Researcher: The target is kinesin light chain from Pleosporales, possibly a single domain of it.

Target sequence: MRALIWKCAITLFSDGRWKEAEDLFEQELQTRKRVLGDEHPHTLSSIGNLASTYGNQGRWKEAEELEVQVMEARKRVLGNEHPHTLTSIDNLA

Starting binder: SMKKRLKRFLKFLKKNGASKSAQRLVRRVIKAVDDADDAGDAARMRQLRFIANIMLNQHYDMEDALQ

All structures and binding changes here are computed, and none is confirmed by measurement.

Is N to R at binder position 53 expected to enhance or reduce affinity?

Modeller: It is expected to enhance it greatly, and becomes the working design. N53, in the binder's third helix, hydrogen-bonds to target N91. Arginine bonds to that residue's backbone and also packs against it, so its reach and guanidinium group probably suit the site.

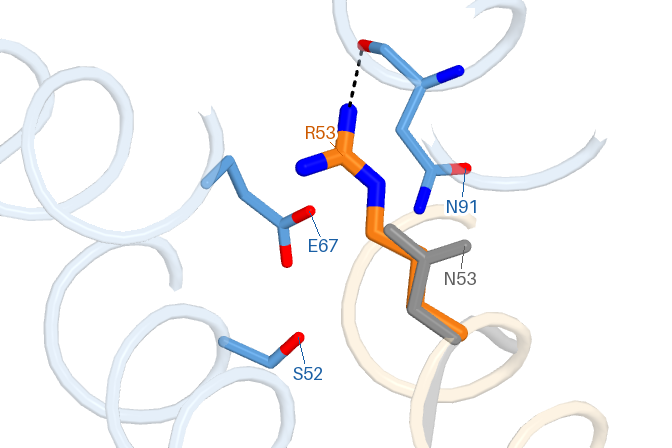
N to R at position 53, with the old side chain gray, the new one orange and target S52, E67 and N91 blue. Here and below, any dashes link polar atoms that lie close in one sampled model; the description keeps to bonds found in a majority of the models.

Researcher: Does I to M at position 51 compromise recognition of the target?

Modeller: No, predicted recognition is about the same, so I51 stays. Isoleucine touches target I10, and methionine also reaches F13, with no evident benefit.

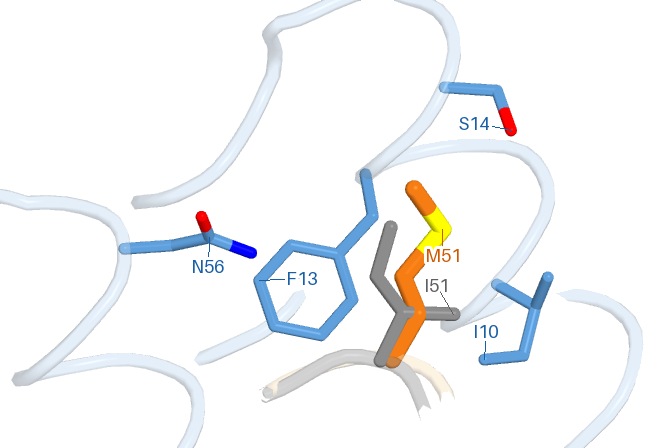
I to M at position 51, near target I10, F13, S14 and N56.

Researcher: How does R to K at position 53 affect binding strength?

Modeller: Predicted strength decreases. Lysine still lies against target N91 but loses the backbone hydrogen bond, suggesting that positive charge alone cannot replace arginine.

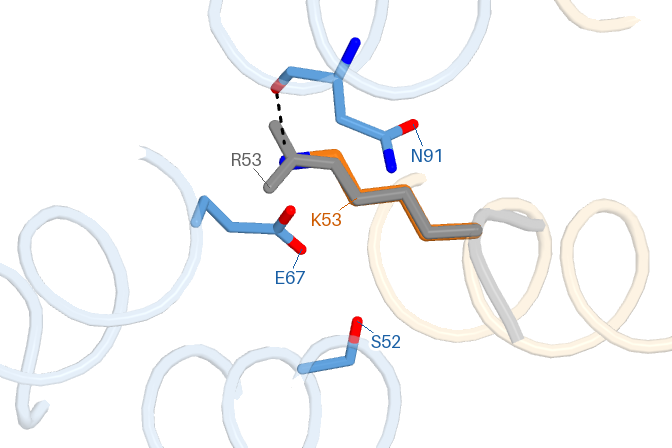
R to K at position 53, near target S52, E67 and N91.

Researcher: Does I to Y at position 54 reduce binding?

Modeller: Yes, predicted binding falls sharply. I54, on the third helix, nestles among target I10, F13, F25, N49 and S52. The variant has no reliable placement on the target, possibly because tyrosine is too bulky for this largely hydrophobic pocket.

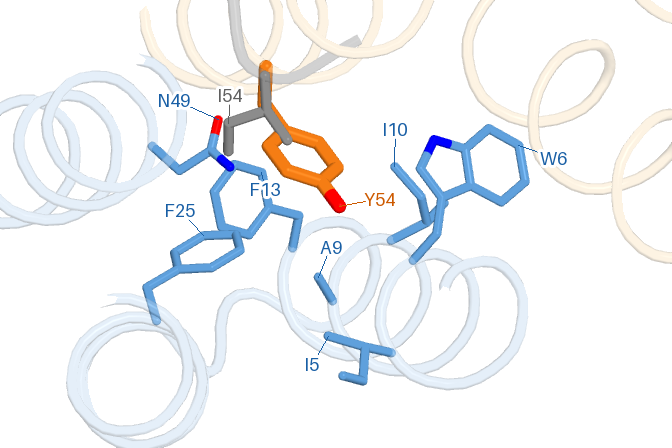
I to Y at position 54, near target I10, F13, F25 and N49.

Researcher: Should F to S at position 50 raise or lower affinity?

Modeller: It is expected to lower it. The ring of F50 covers target S52, G55, N56 and W60. Serine offers a hydrogen bond to N56, and binder R53 gains one to target N91, but these apparently cannot repay the lost packing.

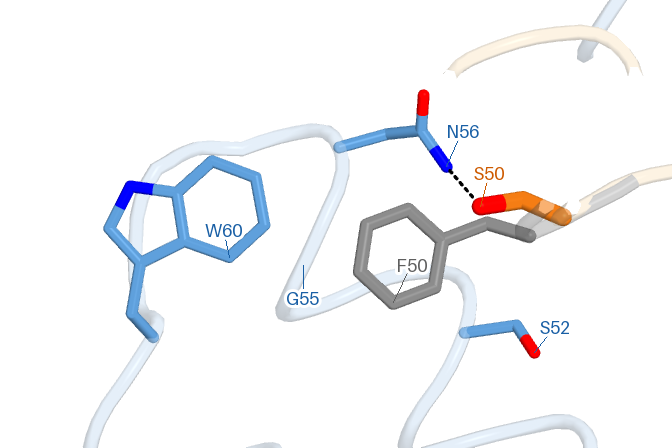
F to S at position 50, near target S52, G55, N56 and W60.

Researcher: Does recognition suffer with N to L at position 57?

Modeller: Yes, severely, in the prediction. N57 rests on target S45 and hydrogen-bonds to N49 and R74. Leucine is similar in size but cannot make those bonds, which may be why the variant's bound position is uncertain.

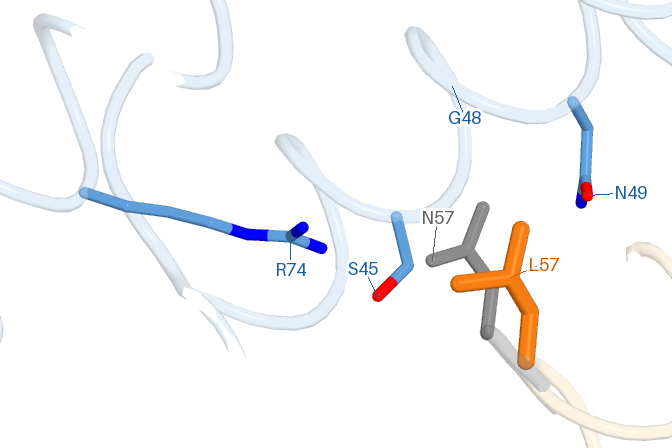
N to L at position 57, near target S45, N49 and R74.

Researcher: What is the impact of I to P at position 54?

Modeller: Predicted binding strength drops steeply, and no dependable complex emerges. Proline probably fills less of the pocket around target I10, F13 and F25, and, lacking a backbone NH, may distort the third helix.

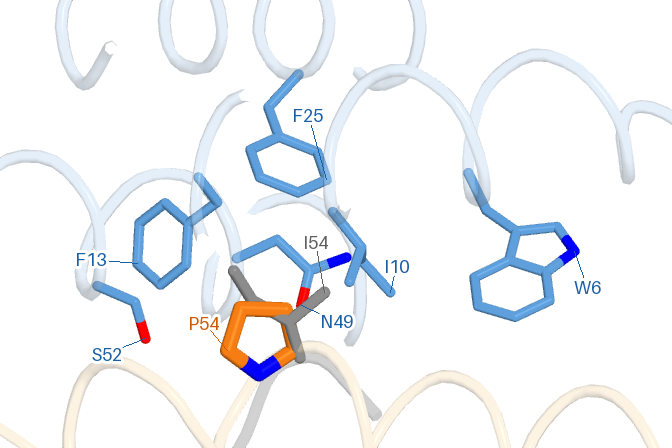
I to P at position 54, near target I10, F13 and F25.

Researcher: Does F to Y at position 50 weaken binding?

Modeller: No, it increases predicted binding, and joins R53 in the working design. The ring keeps target S52, G55 and W60 and trades N56 for A63, while binder I54 loses touch with target I10. Tyrosine plausibly preserves the aromatic packing while extending a hydroxyl toward polar surroundings.

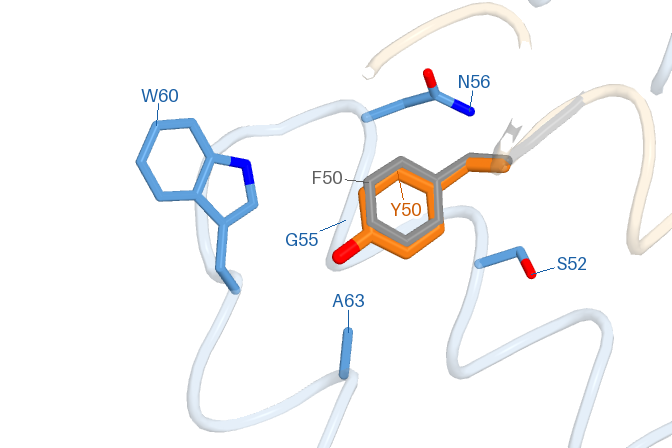
F to Y at position 50, near target S52, G55, N56, W60 and A63.

Researcher: Is Y to M at position 60 likely to enhance or reduce affinity?

Modeller: It is predicted to enhance it, and is carried forward. Binder Y60 lies against target P83, H84 and T87, hydrogen-bonding to T87. Methionine keeps only the packing on H84 and T87, but binder I54 regains target I10 and binder D64 bonds to target H84. A flexible side chain may let the helix settle better.

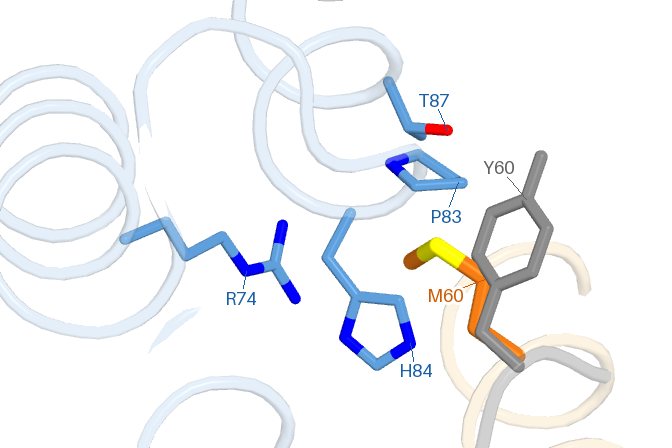
Y to M at position 60, near target P83, H84 and T87.

Researcher: Does Q to A at position 58 compromise recognition?

Modeller: No, modelled recognition is essentially unaffected, and the working design keeps Q58. Both residues touch target W6, so the amide seems dispensable. Elsewhere, binder I54 and M62 pick up W6, while I54 leaves target F13 and binder S19 loses its bond to target K7.

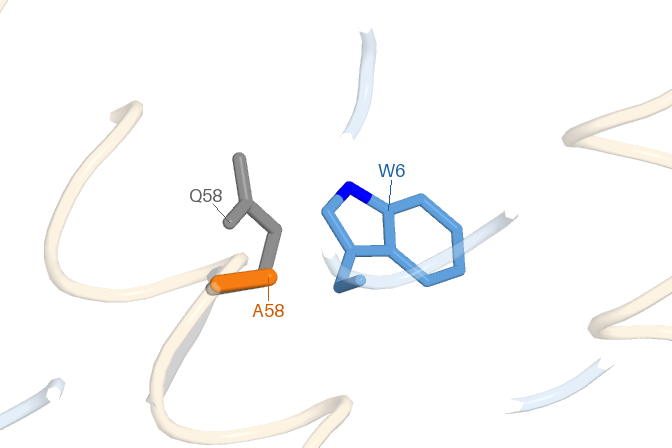
Q to A at position 58, beside target W6.

Researcher: What does R to D at position 53 do to binding strength?

Modeller: Predicted strength decreases greatly. In the current working design, R53 forms a salt bridge with target E64 alongside its N91 contacts, and binder Y50 hydrogen-bonds to the same glutamate. Aspartate only grazes target S52 and N91, and both links to E64 vanish. It is probably too short, and its charge would repel this acidic patch.

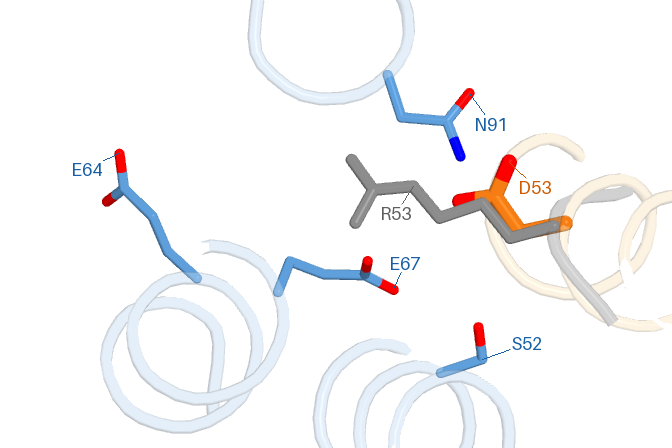
R to D at position 53, near target S52, E64, E67 and N91.

Researcher: Does L to D at position 13 reduce binding?

Modeller: Yes, by a large predicted margin. Neither residue, in the binder's first helix, contacts the target consistently, so direct contacts do not explain it. Binder V26 loses its packing on target W6, hinting that the charge disturbs the binder's own hydrophobic core.

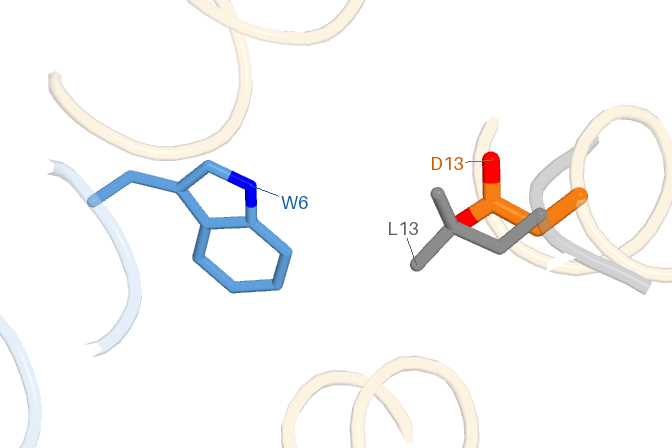
L to D at position 13, with target W6.

Researcher: Would Y to F at position 50 enhance or reduce affinity?

Modeller: It is expected to reduce it. Phenylalanine still covers target S52, G55 and W60, but swaps A63 for N56 and cannot hydrogen-bond to E64. Binder R53 loses its salt bridge too, suggesting that the hydroxyl helps organize both side chains around that glutamate.

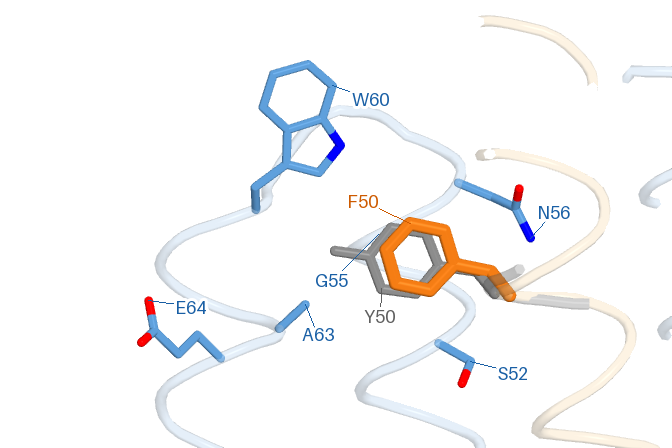
Y to F at position 50, near target S52, G55, W60 and E64.

Researcher: Is recognition compromised by R to A at position 46?

Modeller: Yes, predicted recognition suffers. R46, early in the third helix, lies against target W60, where arginine can offer both a long aliphatic stem and a cation to the aromatic ring. Alanine makes no lasting contact, presumably being too short.

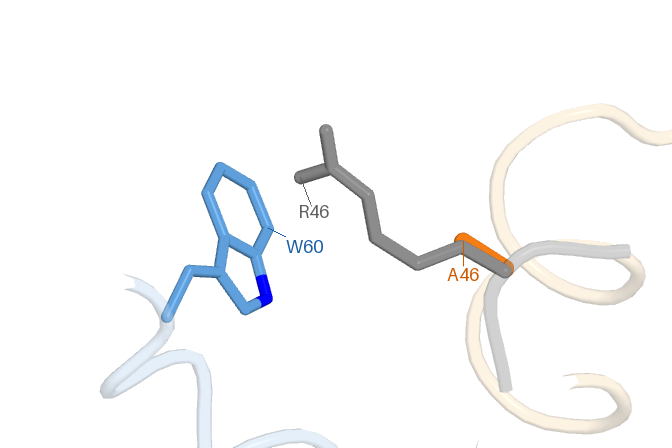
R to A at position 46, beside target W60.

Researcher: How does binding strength respond to M to V at position 55?

Modeller: It is predicted to decrease. M55 spans target W6 and I10, whereas valine reaches only I10. The shorter, branched residue probably covers this hydrophobic patch less well and is less comfortable in a helix.

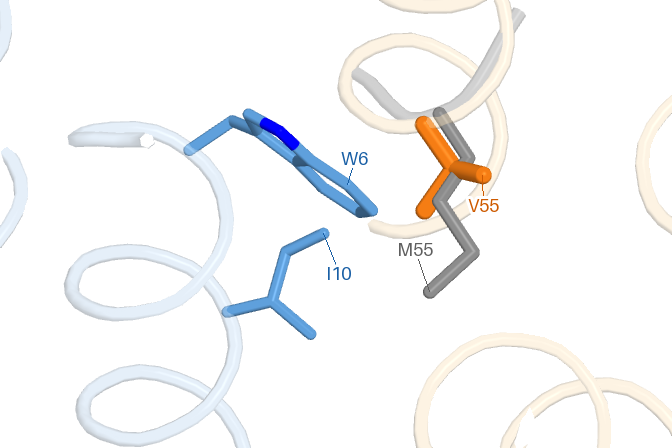
M to V at position 55, near target W6 and I10.

Researcher: Does R to Y at position 53 lessen binding?

Modeller: Yes, predicted binding is far weaker. Tyrosine keeps the packing and backbone bond with target N91 but has no salt bridge to E64. Binder Q47 gains packing on target W18 and N56, while binder S19 and V26 lose target K7 and W6. The N91 contacts alone seem insufficient, and the rigid ring may shift the binder.

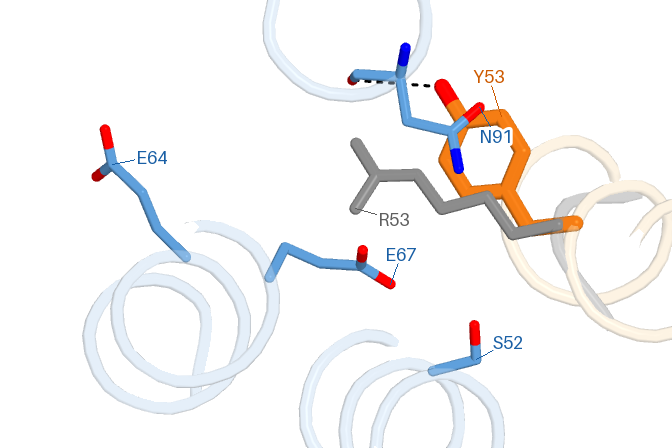
R to Y at position 53, near target S52, E64 and N91.

Researcher: Is Y to S at position 50 expected to enhance or reduce affinity?

Modeller: It is expected to reduce it greatly. Serine touches target F13 and S52 but gives up G55, W60, A63 and the bond to E64. Binder R46 also loses target W60, and R53 its salt bridge. The hydroxyl seems to need a ring to position it.

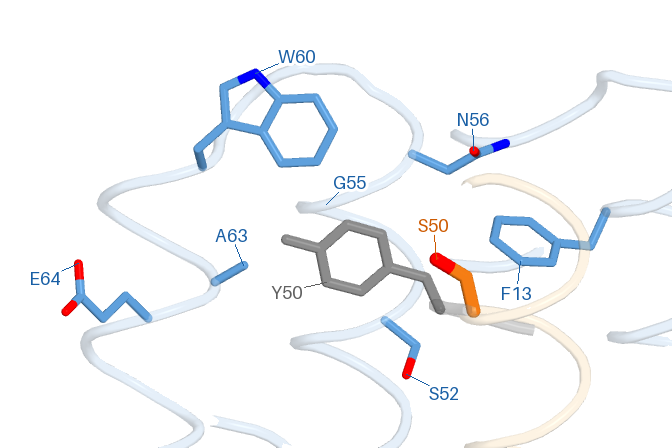
Y to S at position 50, near target F13, S52, W60 and E64.

Researcher: Which design comes out best, and what does this target want from a binder?

Modeller: The best carries N to R at position 53, F to Y at position 50 and Y to M at position 60, and is predicted to bind far better than the start.

Final sequence: SMKKRLKRFLKFLKKNGASKSAQRLVRRVIKAVDDADDAGDAARMRQLRYIARIMLNQHMDMEDALQ

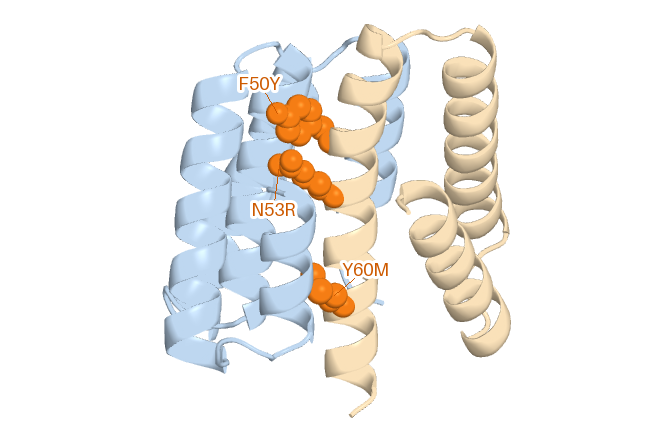
The final complex, with the target pale blue, the binder pale orange and the side chains that differ from the start as orange spheres.

The predictions favor an interface carried mainly by the binder's third helix. Its hydrophobic center prefers isoleucine at 54, among target I10, F13 and F25, and methionine at 55, across W6 and I10. Tyrosine at 50 covers target G55 and W60 and shares E64 with arginine at 53, which also holds N91. Arginine at 46 adds packing on target W60, asparagine at 57 bonds to S45, N49 and R74, and methionine at 60 fits against H84 and T87. Binder R5 and D61 form salt bridges with target D90 and R32, though no mutation tests them. Positions 51 and 58 tolerate the alternatives tried.

The predictions disfavor small residues at 46 and 50, tyrosine or proline at 54, valine at 55, leucine at 57, and lysine, aspartate or tyrosine at 53. They also favor leucine over aspartate at 13, where the binder's own fold is probably at stake.